Fitting a minibinder to an oily patch ringed with arginines

This site on holo-[acyl-carrier-protein] synthase, from a Pseudomonadota bacterium, posed a problem of mixed chemistry. Aromatic and aliphatic side chains, which favor burial, lay among arginines, which need water or polar partners. A 75-residue helical minibinder had to accommodate both.

The target sequence: MRAFDMELIGSGVDIVDNRRIQRIYGRYPEAFARRILHARELEEFSAEANKPQYLASRFSVKEAISKAFGLGIRSPMSWRNICITHDTLGKPEAHFEEVLRSHLGMEALQVSVSISHEQDYTVAHAIAFGTRL

The starting binder: MSRLDAFERILREYLGGLPDDEEVEFHARFIKIMLEYNKDNSDEFIRDVVDLLKIFLPDVSDDKLREIARVALEQ

Modelled complex:
Amino acid sequence: MRAFDMELIGSGVDIVDNRRIQRIYGRYPEAFARRILHARELEEFSAEANKPQYLASRFSVKEAISKAFGLGIRSPMSWRNICITHDTLGKPEAHFEEVLRSHLGMEALQVSVSISHEQDYTVAHAIAFGTRL
Amino acid sequence: MSRLDAFERILREYLGGLPDDEEVEFHARFIKIMLEYNKDNSDEFIRDVVDLLKIFLPDVSDDKLREIARVALEQ
């Protein structure tokens, strides 16, 4: 019953050129990472072996999420209040800061994300669902 | 008003909607870092700003992005 009460809010897709990410990161590593990463992602980032790919994945999935809501990356949504983790099977999961969750009514909202990589491109997709409050 | 105020107004136009001051401030801070890094080479500054902005604004033409970069350079 409750799964059938959910309404599609929207979906979004984003594709990013990994080479452009790599060039900007190579010249401005700290500034670019701080621009787009949540604080917990910054902690994880310091140990990442493939930093440009980590950045491309986080950029593309956050863009896809913003498109799914139709909001863009602007208040209440920011690069730094969305955090992407992976479950034990490696599936990406989106987490929002409590202030953002409260503003969006997140107890009524769910977001599903997917990320795929090739050598030159990263693509991410997000689907947002809501329930009546 | 800072030397970046005109640039910040243009950023708000292209980031769309009502970007909050925090997001504009982070963009402006990044561009200021690029100004320092390329202080003696305006062509490299313009290239770097265009490359950065193309990541965030892929649908904006390269000519328009260069115009935005030149406004930032003039600040």

All structures were computed, and each change in binding reflected how a prediction model rated the interface, with nothing measured. A script chose the swaps and applied them to the baseline, the best design so far. Swapped residues were always the binder's, and the partners they touched were the target's.

Trial 1 paired D20E with E44D. Asp20, in a loop, grazed the target's Ser75, while Glu44 on helix 3 formed a salt bridge with Arg27. The pair was predicted to impair binding severely, and no reliable bound arrangement emerged. Both charges were preserved, so side-chain length probably mattered, though at which position was unclear.

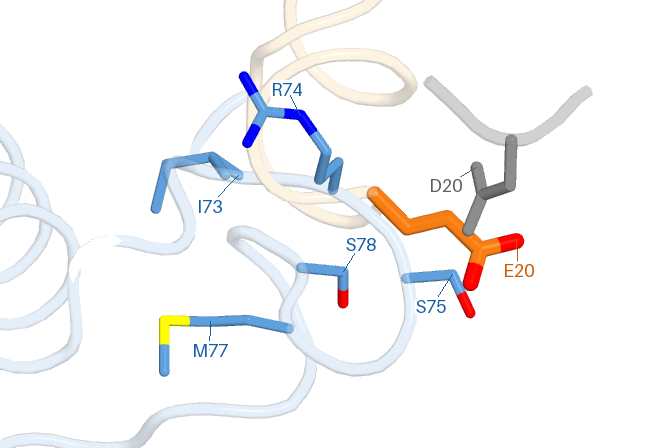
D20E overlaid on the earlier pose near target Arg74 and Ser75, with the old side chain gray, the new one orange and target residues blue. Here and below, any dashes link polar atoms that lie close in one sampled model; the text follows the consensus of the predictions, so the two can differ.

Trial 2 made E23Y on helix 2, where Glu23 paired with the target's Arg35. It scored far below the baseline. The model could not place the binder with confidence, perhaps because a bulky neutral ring was a poor substitute for a carboxylate beside arginine.

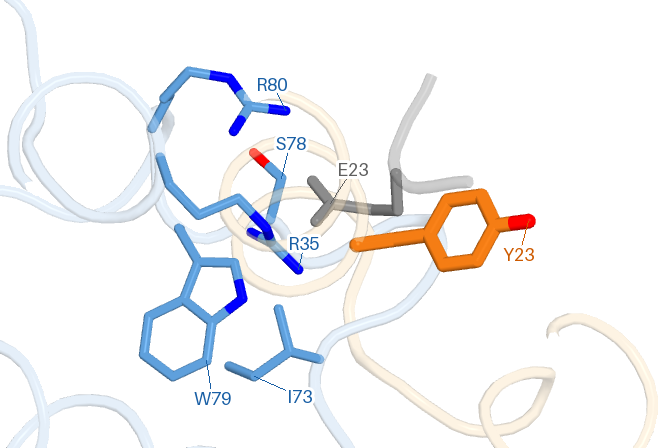
E23Y overlaid on the earlier pose, near target Arg35, Ile73 and Trp79.

Trial 3 tried D51N on helix 3. Asp51 bridged the target's Arg20 and Arg23 and rested against Ile24. The swap was predicted to be very harmful, leaving the pose uncertain. Asparagine is nearly the same shape as aspartate, which pointed to the lost charge as the cause.

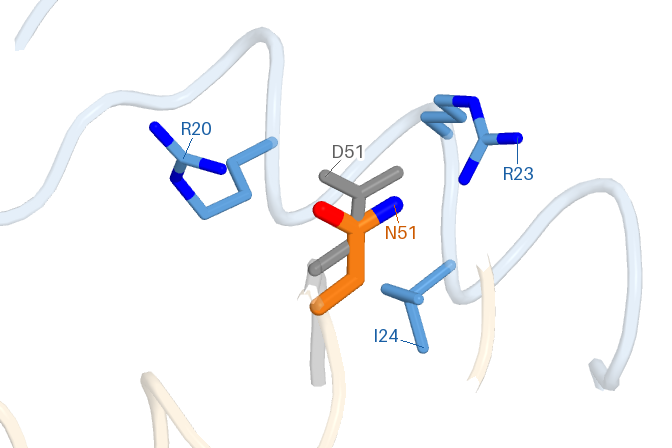
D51N overlaid on the earlier pose, near target Arg20, Arg23 and Ile24.

Trial 4 combined G16H and F30R. Gly16, in a loop, had no regular partner, while Phe30 on helix 2 lay against the target's Tyr28, Ala31 and Phe32. Together they were predicted to diminish binding sharply, and no dependable complex formed. A charge in that nonpolar patch was a plausible cause, though losing a flexible glycine could also have hurt.

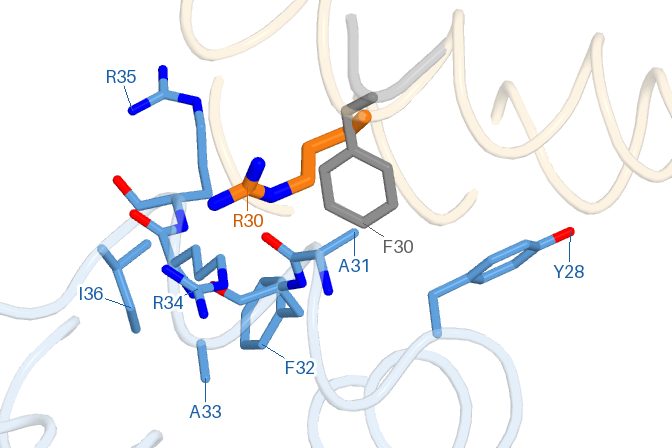
F30R overlaid on the earlier pose, near target Tyr28, Ala31 and Phe32.

Trial 5 brought N38F and E44F. Asn38 on helix 2 hydrogen-bonded to the target's Arg27 and Tyr28, and Glu44 paired with the same arginine. The variant scored far below the baseline, with no trustworthy pose. Phenylalanine could supply neither polar interaction, which likely left Arg27 short of partners.

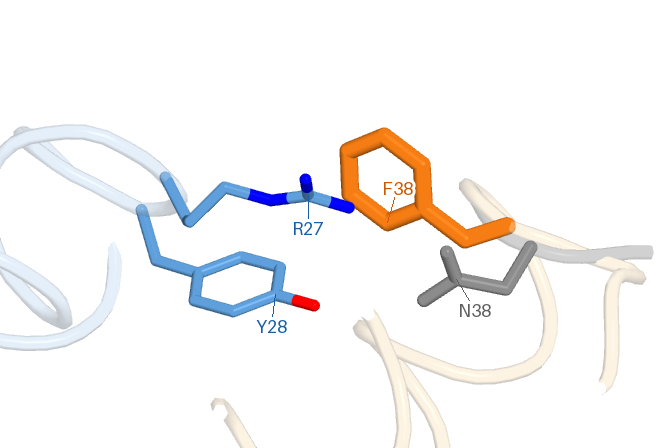
N38F beside target Arg27 and Tyr28.

Trial 6 introduced E23K and L52K, replacing the acid facing the target's Arg35 and a helix 3 leucine nestled against Ile24 and Phe32. This was predicted to be highly harmful, and the binder's placement became doubtful. Charge repulsion, the cost of burying a lysine, or both could have been responsible.

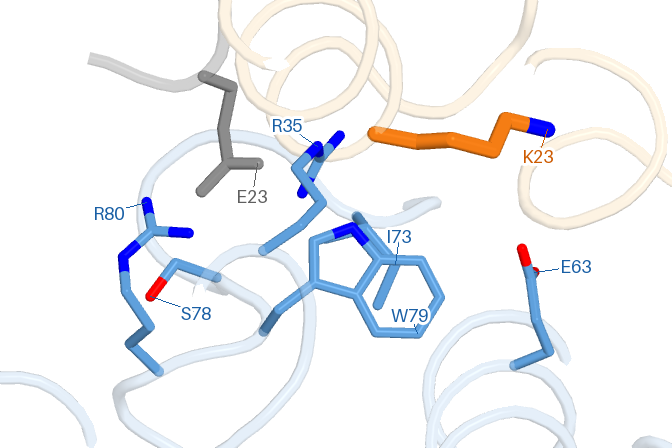
E23K overlaid on the earlier pose, near target Arg35, Glu63 and Arg80.

Trial 7 made D5E on helix 1, where Asp5 had no lasting contact with the target. It was predicted to improve binding and became the baseline. Glu5 also stayed out of the interface, although the binder's Asp20 now leaned on the target's Arg74. The contacts gave no direct explanation for the gain.

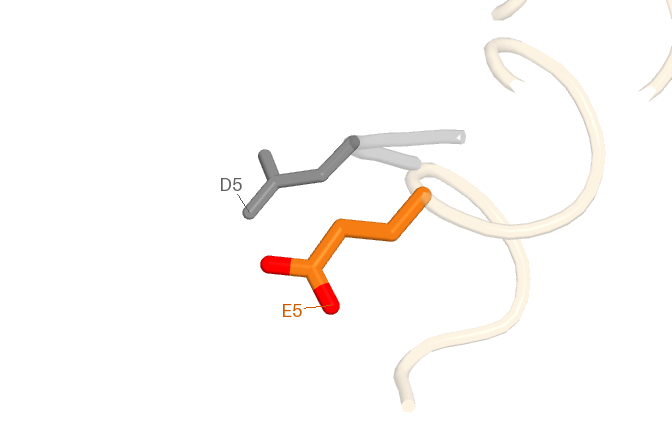
D5E, with no target residue close enough to draw.

Trial 8 joined P19Y to M34F. Pro19, in a loop, touched the target's Arg74, and Met34 on helix 2 touched Tyr28. The swaps were predicted to impair binding greatly, and the model settled on no convincing pose. Either ring might have crowded the interface, or losing proline might have loosened the loop.

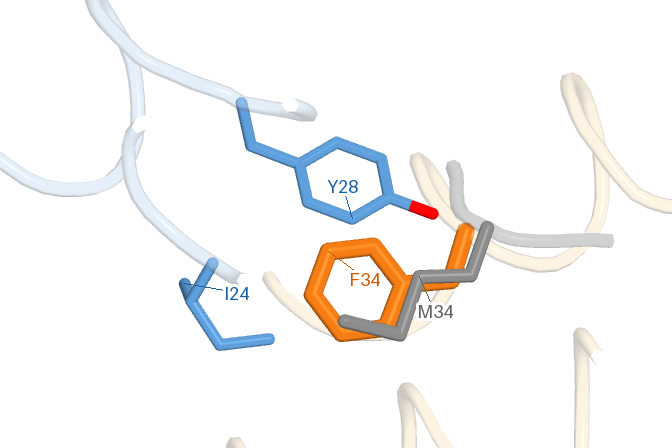
M34F beside target Ile24 and Tyr28.

Trial 9 tested Y37H on helix 2, where Tyr37 lay across the target's Arg27 and Tyr28. It scored below the baseline. His37 reached only Tyr28, and although the binder's Leu52 picked up contact with the target's Ile24, the smaller, more polar ring seemed to cover this surface less well.

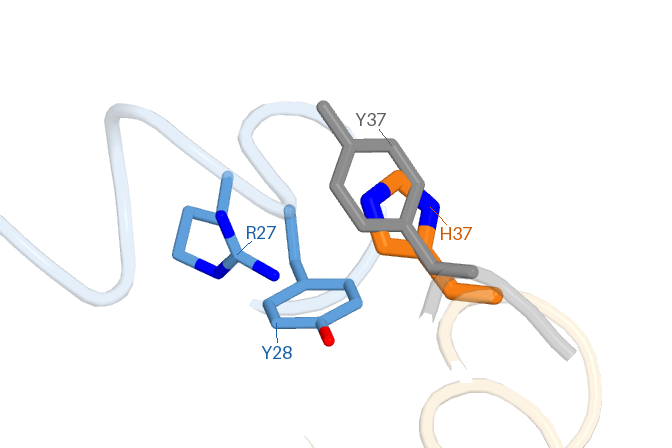
Y37H beside target Arg27 and Tyr28.

Trial 10 made R9Q on helix 1, at an arginine with no consistent target partner. It was predicted to diminish binding. Gln9 had no partner either, so the contacts left the decline unexplained.

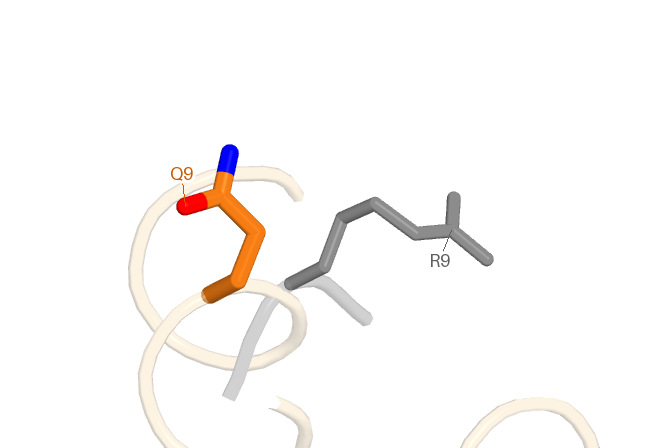
R9Q, with no target residue within drawing range.

Trial 11 combined E22D on helix 2 with K54E on helix 3. Glu22 only brushed the target's Arg35 in this baseline, and Lys54 lay along Arg20. The pair was predicted to be harmful. Asp22 made no stable contact, Glu54 touched Arg20 without forming a salt bridge, and the binder's Phe56 gained contact with Arg35. The new acid apparently earned little, though neither swap could be blamed alone.

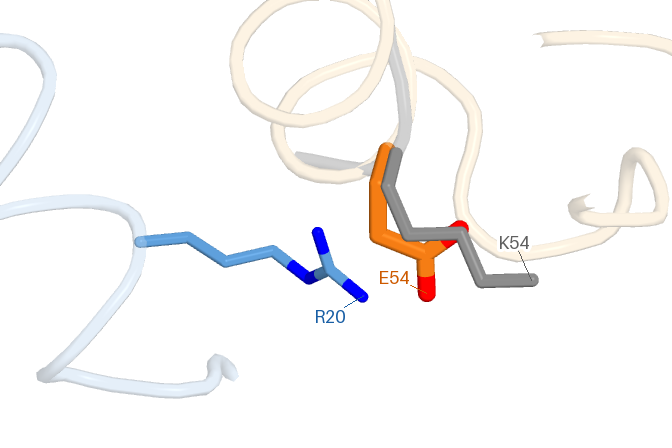
K54E beside target Arg20.

Trial 12 made F26Y and F30M on helix 2. Phe26 rested on the target's Arg35, and Phe30 on Tyr28, Ala31 and Phe32. The combination was predicted to boost binding, and both swaps joined D5E in the baseline. Tyr26 kept Arg35 and added packing and a hydrogen bond with Arg80, while Met30 touched only Ala31.

Elsewhere, the binder gained a backbone hydrogen bond from Leu18 to the target's Arg74, a hydrogen bond from His27 to Arg35, and a salt bridge from Glu44 to Arg23, while its Tyr37 lost contact with Arg27. The added hydroxyl may have suited the arginine rim, and flexible methionine may have let the helix settle, but the two were never tested separately.

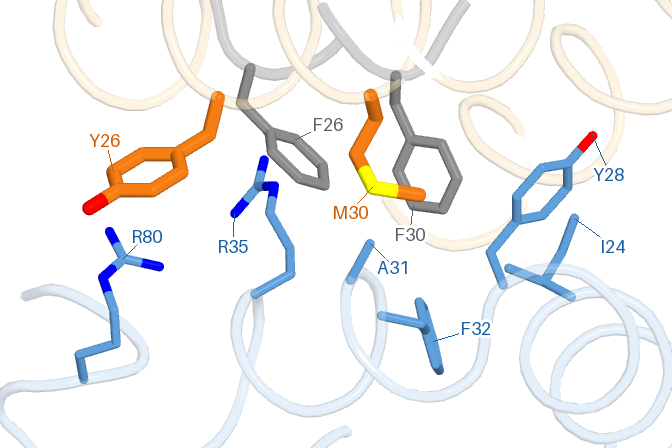
F26Y and F30M among target Tyr28, Ala31, Phe32, Arg35 and Arg80.

Trial 13 paired E23D with D51V. Glu23 now bridged to the target's Arg35, touched Ile73 and hydrogen-bonded to Trp79, while Asp51 still held Arg20 and Arg23 beside Ile24. The variant scored far below the baseline and could not be placed reliably. Shortening one acid and removing the other may have weakened two separate anchors.

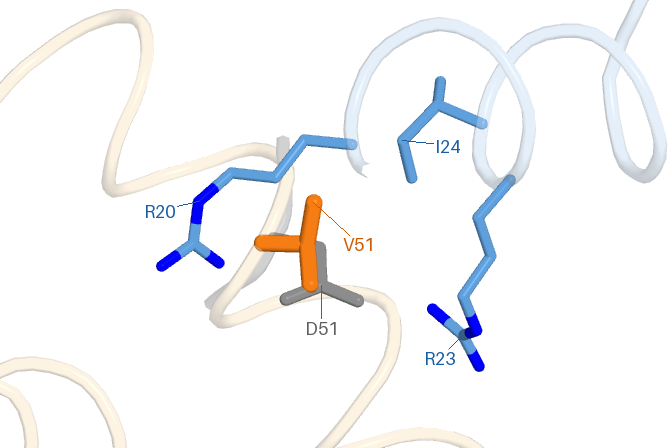
D51V overlaid on the earlier pose, near target Arg20, Arg23 and Ile24.

Trial 14 made D51V alone, removing the carboxylate between those same two arginines. It was predicted to be very harmful, with no credible pose. Valine was thus enough for a large loss, leaving the effect of E23D unknown. As with asparagine, the missing charge was the likely reason.

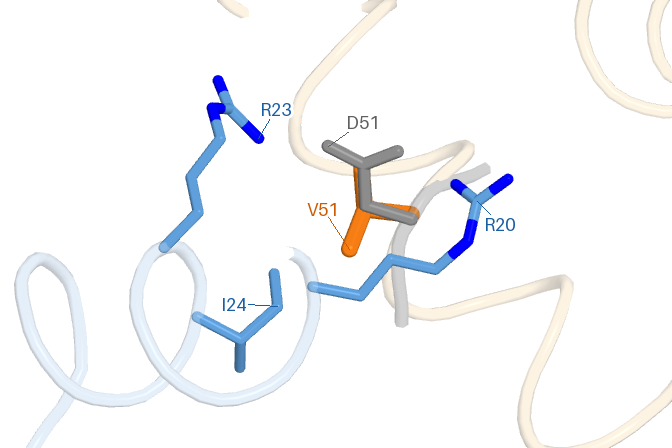
D51V on the earlier pose, facing target Arg20, Arg23 and Ile24.

Trial 15 coupled D51V, at that arginine-bound aspartate, with E74A on helix 4, where Glu74 had no regular target contact. These were predicted to diminish binding steeply. The pose was again uncertain, consistent with the damage from Val51 alone.

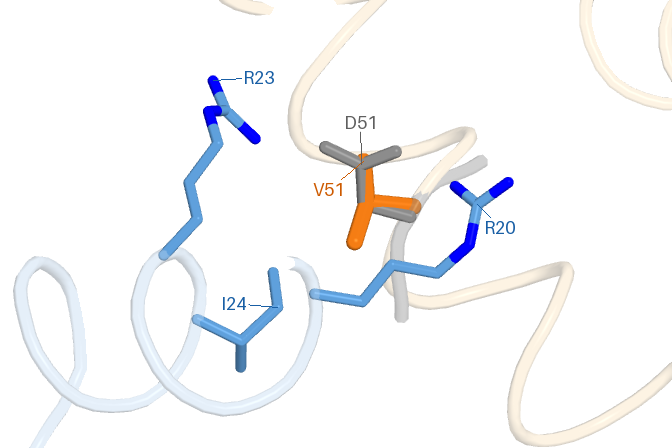
D51V superimposed on the earlier pose beside target Arg20, Arg23 and Ile24.

Trial 16 combined Y37H and D51V. Tyr37 touched the target's Tyr28, and Asp51 engaged Arg20, Arg23 and Ile24. The result scored far below the baseline. Val51 kept the Ile24 contact but neither salt bridge, and His37 had no steady partner. The binder's Met30 gained Tyr28, but its Leu18 and Asp20 lost their links to Arg74, and its Glu23 lost the hydrogen bond to Trp79. Nonpolar contact at position 51 apparently could not replace charge pairing.

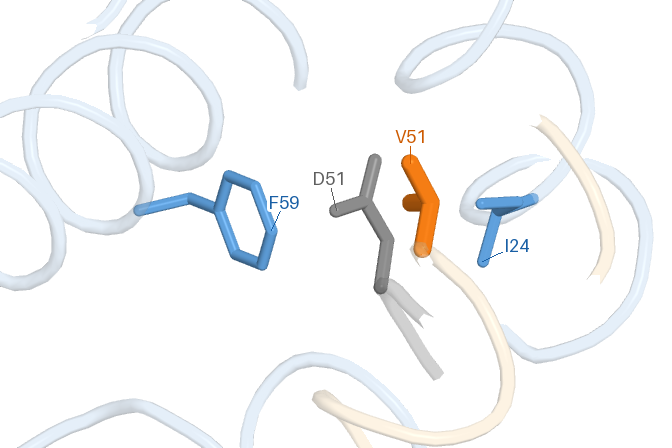
D51V near target Ile24 and Phe59, with the old binder overlaid on the new pose.

Trial 17 tried K64H on helix 4, where Lys64 had no persistent target contact. It was predicted to impair binding. His64 found no partner either, while the binder's Met30 gained the target's Tyr28 and Leu18 lost its backbone hydrogen bond to Arg74. Any effect was presumably indirect.

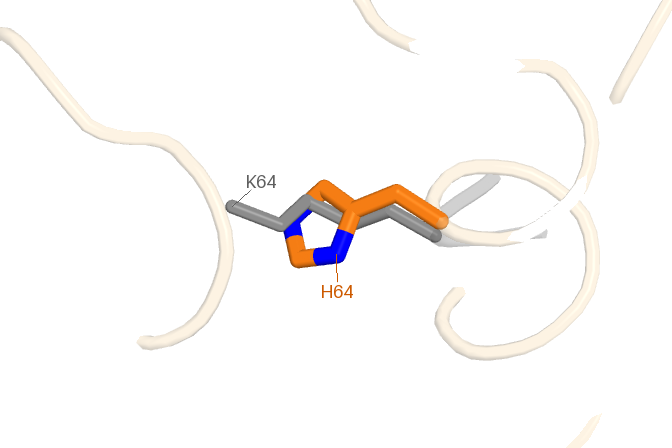
K64H, with no target residue near enough to show.

The best design came from trial 12. It carried D5E, F26Y and F30M, scored far above the start and had a confidently predicted interface.

Its sequence: MSRLEAFERILREYLGGLPDDEEVEYHARMIKIMLEYNKDNSDEFIRDVVDLLKIFLPDVSDDKLREIARVALEQ

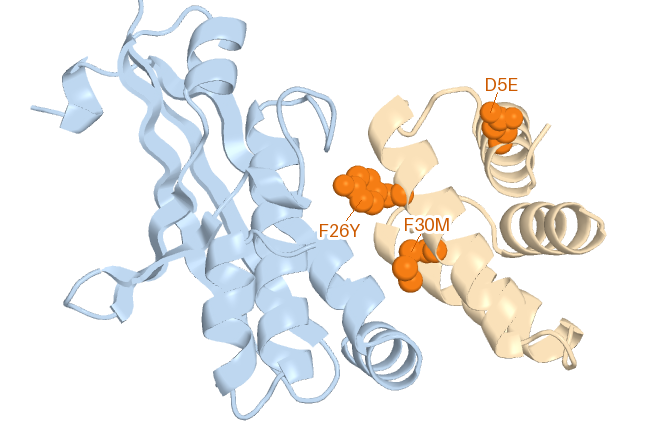
The final complex, with the target pale blue, the binder pale orange and the side chains changed by D5E, F26Y and F30M as orange spheres.

The predictions favored a nonpolar center bordered by well-placed acids. The binder's Leu52, Ile55 and Phe56 covered the target's patch around Ile24, Phe32 and Phe59, while its Ile33, Met34 and Tyr37 surrounded the target's Tyr28. At the rim, the clearest preferences were for an acid at binder position 51, facing Arg20 and Arg23, and another at 23, facing Arg35. The binder's Asn38, Glu44 and Asp48 gave the target's Arg27 polar partners, and tyrosine at 26 with methionine at 30 was favored as a pair.

The predictions disfavored neutralizing the binder's Asp51 or Glu23 and shrinking its Tyr37 to histidine. Less certainly, since the swaps came in pairs, they also argued against positive charges at binder positions 30 and 52, and against phenylalanines in place of the polar groups that met the target's Arg27.